The target is a VOC family protein from the Terrabacteria group.

Target sequence: MANENRTPPPVRQLRLVVEAEDYDAAVTFYRDVLGLVEREVVHGEGDARITILEAGRATLELSNPAQVNYIDGVEADGQPSAKIRVAFEVEDSDGATRHLVEAGGTLIAGPRETPWRSLNSRLNGPAGLQITLFQELEPTESDPGAGTDERRATD

Starting binder: QSRAERLANRHEEAIRRARREQARERPDLERVLRLAGEAYRLYVALLREIKRLGGRASPEARRRLDQAQENVRQVFKAYRALAAAAARQ

Co-folded model of the target and the binder:
Amino acid sequence: MANENRTPPPVRQLRLVVEAEDYDAAVTFYRDVLGLVEREVVHGEGDARITILEAGRATLELSNPAQVNYIDGVEADGQPSAKIRVAFEVEDSDGATRHLVEAGGTLIAGPRETPWRSLNSRLNGPAGLQITLFQELEPTESDPGAGTDERRATD
Amino acid sequence: QSRAERLANRHEEAIRRARREQARERPDLERVLRLAGEAYRLYVALLREIKRLGGRASPEARRRLDQAQENVRQVFKAYRALAAAAARQ
Repeated sequence: MANENRTPPPVRQLRLVVEAEDYDAAVTFYRDVLGLVEREVVHGEGDARITILEAGRATLELSNPAQVNYIDGVEADGQPSAKIRVAFEVEDSDGATRHLVEAGGTLIAGPRETPWRSLNSRLNGPAGLQITLFQELEPTESDPGAGTDERRATD
Repeated sequence: QSRAERLANRHEEAIRRARREQARERPDLERVLRLAGEAYRLYVALLREIKRLGGRASPEARRRLDQAQENVRQVFKAYRALAAAAARQ
């Protein structure tokens, strides 16, 4: 009996819904500067608008306070997390960090390698979102335990 | 010249410079990124000024704001294509 034959899970999609007071600027930052793909624009009554951006595959990660404190030490030199952070996996964390900072994102902590072999940076972006950019690194010769790799999701 | 006109002029100049660099045989990608980032910041400043003016903003200023958003979109799209091509080499 294979696990692949299970019924569909009851939850099919996660959407992070964020109020952006500077709506057009925030849309331009995440769609055009960061490069998220526009999925849909919806106009409601009056001036009501939503832009839905495709952000790849998503998970909900819940961290207790001890984990948050640990990650802030690793990722941000102890600078505090926002209550909610968004973490975008990118192919080149160094490049993407420079990209967003040049476009006006506020750097919190520059790219550094985590103990689980991820290159992570932290920034503030529009709409009040604290951003982690992360890039999973390939194992090196000095890290030969590929079959015992217990990497964690980056945050 | 109004503040909106000055911001739009500066934005459009940054865009022209970015496009000129992007069109070179061997573009300086860091320069393109710097110019594109400046263009985005000027677009945001223009957006905020147009909001402040409200109904006093001219139709021309609103058109230039709309074009500024599209300019940013196109310049960053072109930058990403160039950066991807450089990484393959």

Every structure and outcome here is a computer prediction, with no lab measurement behind it.

Q: What does F76->R, in the binder's third helix, do?

A: It causes a large predicted loss. F76 rests against the target's D32, V33 and H99, and with arginine there the binder can no longer be placed reliably. A flexible, charged side chain is probably a poor substitute for a flat ring against valine and histidine.

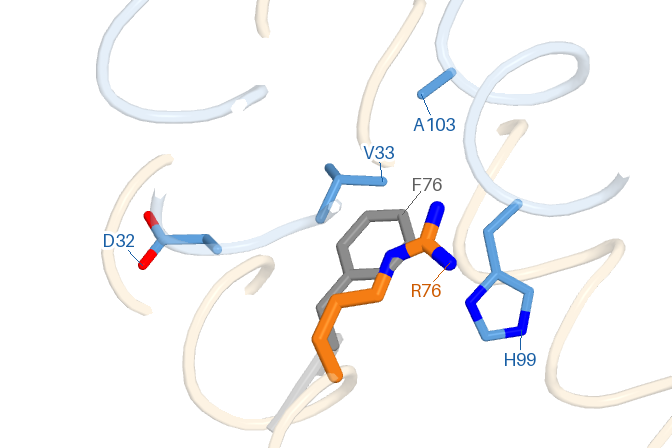
F76->R, with the old side chain in gray, the new one in orange, and target residues D32, V33, H99 and A103 in blue. Only one of the repeated predictions is pictured each time, with dashes for its possible hydrogen bonds; the text follows the consensus of the predictions, so the two can differ.

Q: How does Y43->I, in the second helix, fare?

A: Predicted binding is much weaker. The tyrosine lies against the target's T28, while the isoleucine version has no dependable binding position. Isoleucine is shorter and branches next to the backbone, so it may not fill the space the ring occupies.

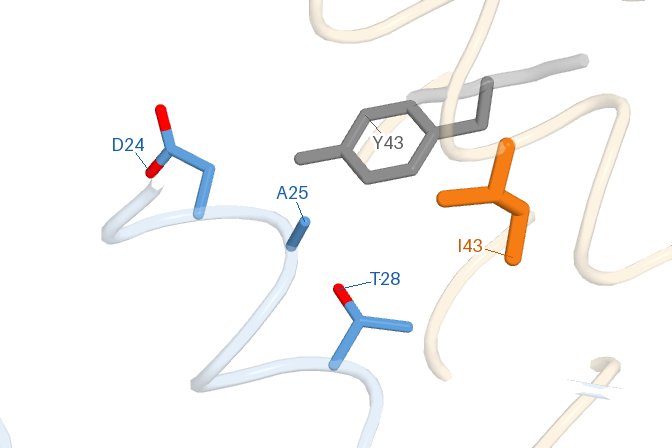
Y43->I beside target residues D24, A25 and T28.

Q: What about R80->N, toward the end of the third helix?

A: This is a predicted loss. R80 donates a hydrogen bond to the backbone of the target's D32, whereas asparagine only grazes H99, likely lacking the reach for that bond. The binder's Y40 and F76 also lose their packing against target V33 and D32, respectively.

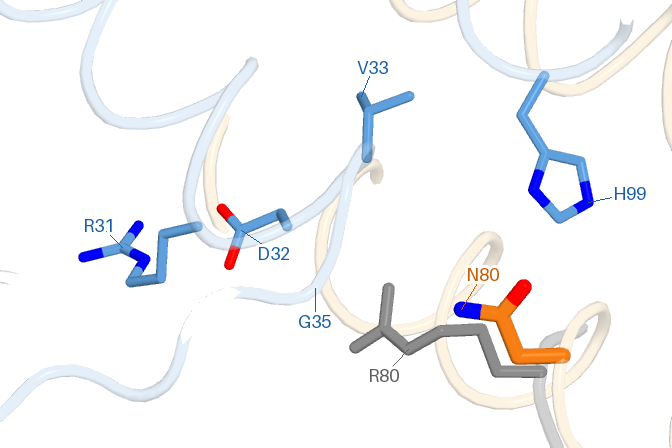
R80->N with target residues D32, V33 and H99.

Q: Does R41->K, in the second helix, make a difference?

A: Predicted binding is about the same, and the edit is not kept. Lysine still sits against the target's G104 but gives up arginine's hydrogen bond to the E102 backbone, which suggests that bond contributes little.

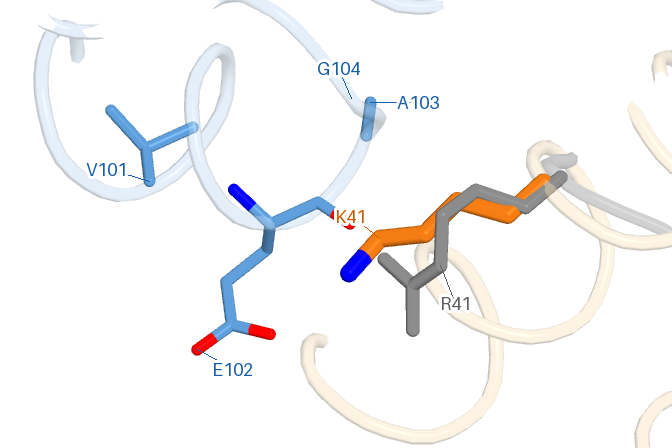
R41->K near target residues E102 and G104.

Q: What happens with A78->E, which adds a negative charge to the third helix?

A: The prediction hardly moves, so the parent sequence keeps alanine. Neither side chain makes a lasting contact with the target, which probably explains why the charge is tolerated.

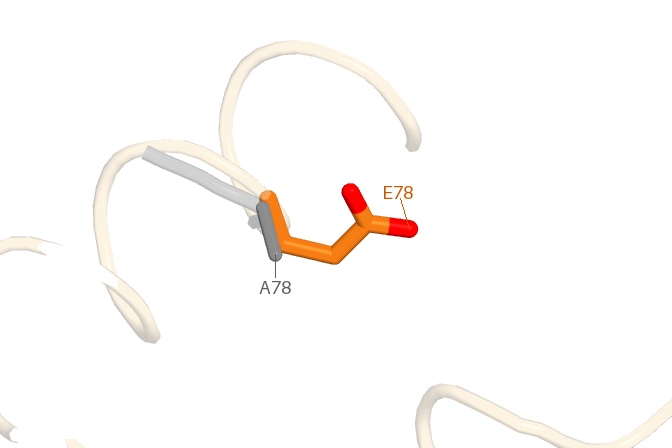
A78->E, with no target residue close enough to draw.

Q: How does Y43->L compare with the parent sequence?

A: It brings a large predicted loss. Leucine still touches the target's T28, but three other binder residues lose contacts: K51 its salt bridge to D22, Q69 its hydrogen bond to T28, and R73 its packing against R31. Taken with the isoleucine trial, this suggests that being hydrophobic is not enough here, and that a ring helps seat both helices.

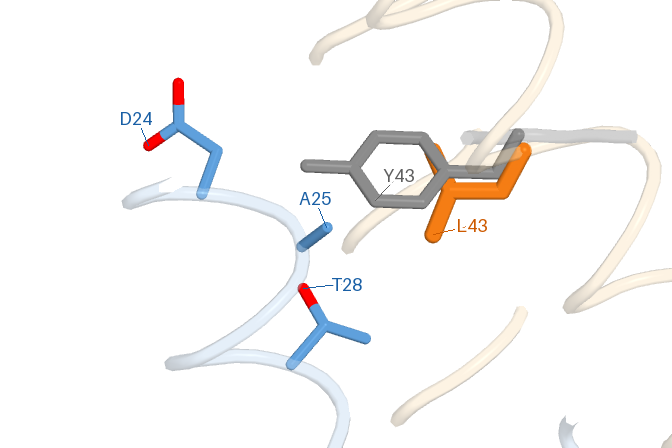
Y43->L alongside target residues D24, A25 and T28.

Q: What comes of V44->I, one extra carbon in the second helix?

A: Binding is predicted to be much weaker. Both side chains meet the target's A25, and the only contact lost is between binder R73 and target R31. The spot may be too tight for isoleucine, but the contacts don't explain so large a drop.

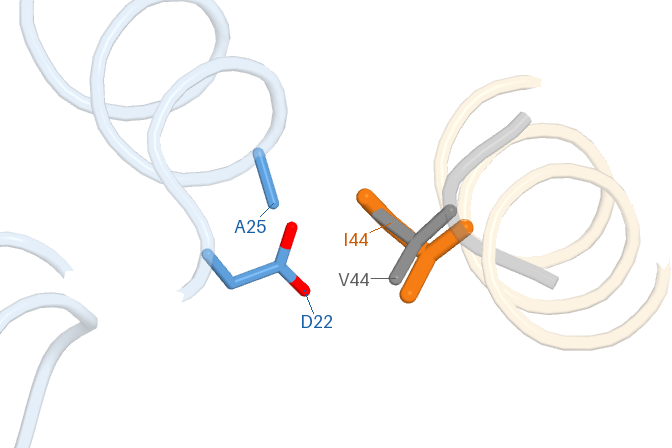
V44->I next to target residues D22 and A25.

Q: What if R80->G removes that side chain altogether?

A: The result is a predicted loss. The hydrogen bond to the target's D32 backbone goes, glycine offers no steady contact in its place, and binder Y40 slips off target V33. Glycine can also loosen a helix, though the missing bond is a likely cause shared with the asparagine trial.

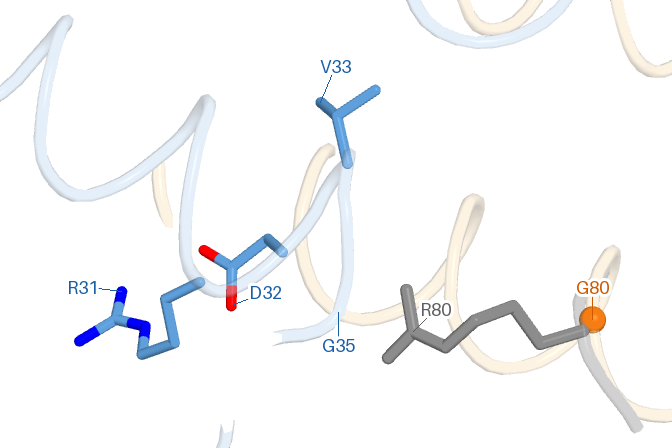
R80->G with target residues R31, D32, V33 and G35.

Q: Where does Y40->L, in the second helix, lead?

A: To weaker predicted binding. Y40 nestles among the target's T28, F29, V33 and A103, and hydrogen bonds to the backbone of A25. Leucine touches only G104, and the binder sits differently on the target. Tyrosine seems to act as an anchor, combining a broad hydrophobic face with a polar tip.

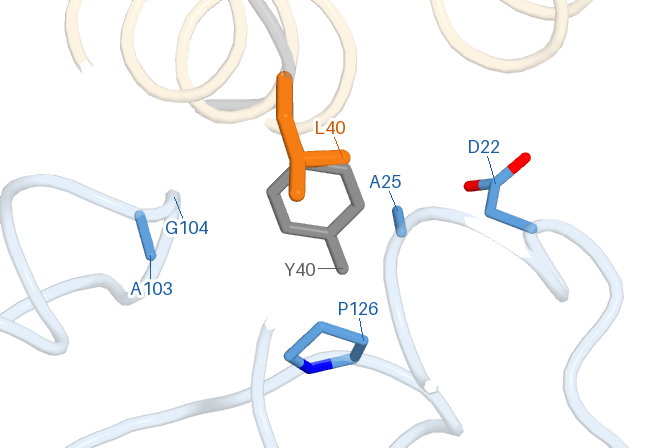
Y40->L, with the old binder laid onto the new pose, near target residues A25, A103 and G104.

Q: And Y40->W, a larger aromatic at the same position?

A: The predicted loss is large. No trustworthy arrangement of the complex emerges to replace the one built around tyrosine's contacts. Tryptophan may be too bulky for the site and, like leucine, it has no hydroxyl to offer the target's A25 backbone.

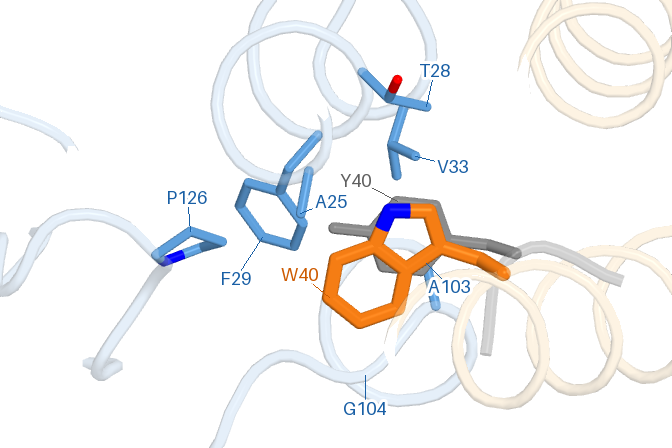
Y40->W among target residues A25, T28, F29, V33 and A103.

Q: What is the effect of R80->T?

A: Predicted binding weakens, so the parent sequence is still the starting binder. Threonine merely brushes the target's H99 instead of bonding to the D32 backbone, and binder F76 loses its contact with D32. Asparagine, glycine and threonine together suggest that this position needs length, positive charge or both.

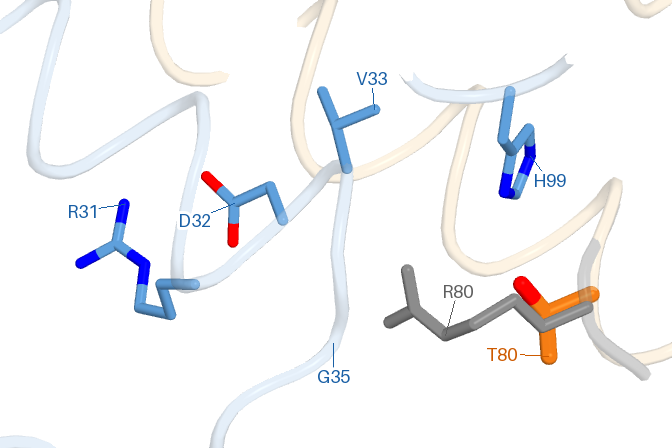
R80->T near target residues D32, V33 and H99.

Q: What does removing a hydroxyl with Y43->F do?

A: It gives a predicted gain, and the edit joins the parent sequence. Where tyrosine packs only against the target's T28, phenylalanine covers D24, A25 and T28. Binder K51 gains a hydrogen bond to the target's E21 backbone, and binder Q69 now leans on D24, although Y40 loses touch with target V33. Keeping the ring while dropping its polar tip plausibly lets the binder settle closer to this target helix.

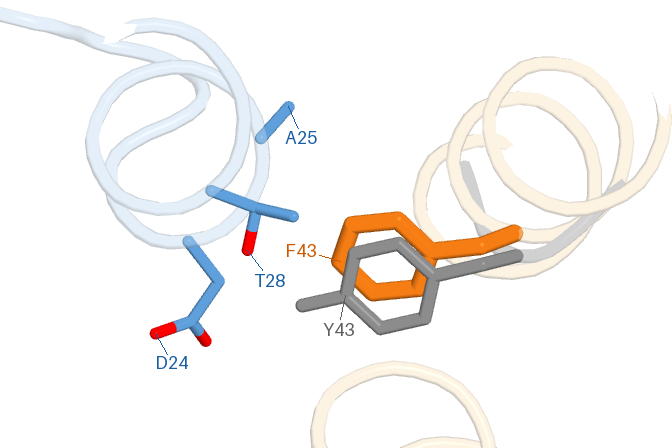
Y43->F beside target residues D24, A25 and T28.

Q: With F43 in place, how does R80->K fare?

A: Predicted binding is stronger, and lysine is carried forward. Arginine hydrogen bonds to the target's backbone at D32, while lysine does so at both D32 and V33. Unlike the shorter replacements, it keeps reach and positive charge, and its compact amino group may fit better between neighboring carbonyl oxygens.

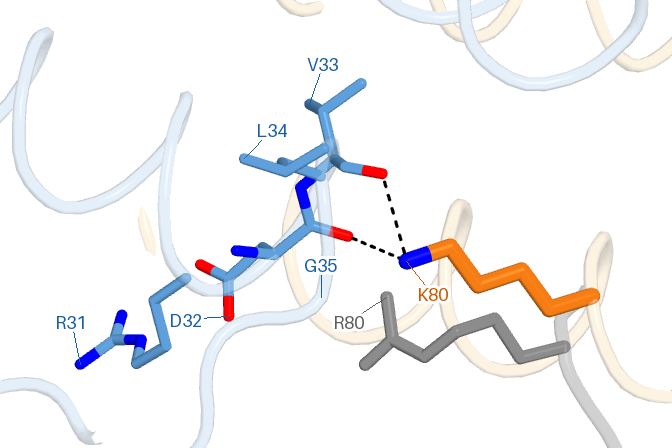
R80->K with target residues D32, V33, L34 and G35.

Q: What follows from F76->W, in the third helix?

A: A predicted gain, which puts tryptophan into the parent sequence. Just before this edit, F76 packs only against the target's V33, whereas W76 spans V33 and H99. Given the arginine trial, this patch appears to suit an aromatic face, with the wider ring system covering more of it.

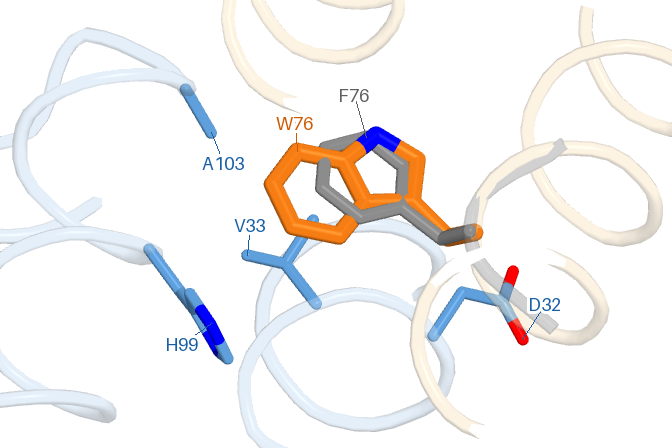
F76->W near target residues D32, V33, H99 and A103.

Q: How does K51->R, in the second helix, turn out?

A: Predicted binding is essentially unchanged, so lysine stays. Both side chains form a hydrogen bond to the target's E21 backbone and a salt bridge to D22, so either seems able to serve this acidic loop.

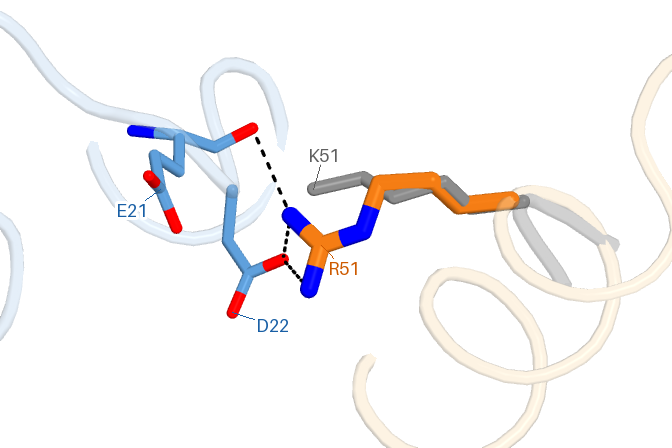
K51->R next to target residues E21 and D22.

The best design carries Y43->F/F76->W/R80->K. Its predicted binding is much stronger than that of the starting binder, and its interface is modelled with confidence.

Final binder: QSRAERLANRHEEAIRRARREQARERPDLERVLRLAGEAYRLFVALLREIKRLGGRASPEARRRLDQAQENVRQVWKAYKALAAAAARQ

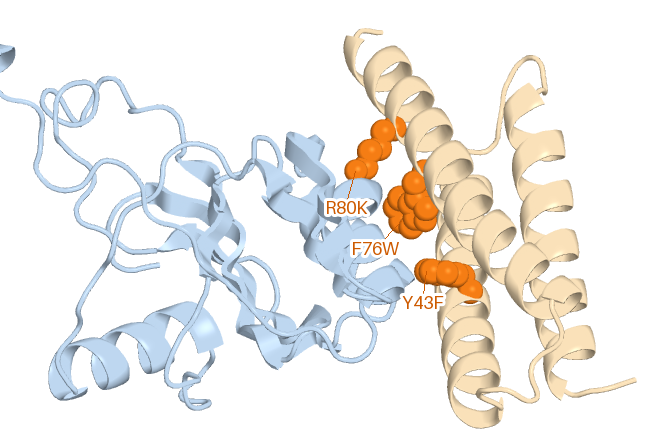
The final complex, with the target in pale blue, the binder in pale orange, and the side chains that differ from the start as orange spheres.

The predictions favor a binder that presents aromatic side chains from two helices, each suited to its own patch. Among the residues tried, that means tyrosine at binder position 40, bonding to the target's A25 backbone and packing against T28, F29 and A103. It means phenylalanine at 43, over target D24, A25 and T28, and tryptophan at 76, across target V33 and H99. Beside them, a compact valine at 44 suits the target's A25.

Around this core, the predictions favor long, positive side chains: lysine at 80 for the target's D32 and V33 backbone, and either lysine or arginine at 41 and 51. Binder R48 and R73 add salt bridges to target D22 and D32, and binder Q69 and Y79 add hydrogen bonds to target T28 and H99, though no trial tests these four. The edits to avoid, by these predictions, are leucine or tryptophan at 40, branched aliphatic side chains at 43, isoleucine at 44, arginine at 76, and short, uncharged residues at 80.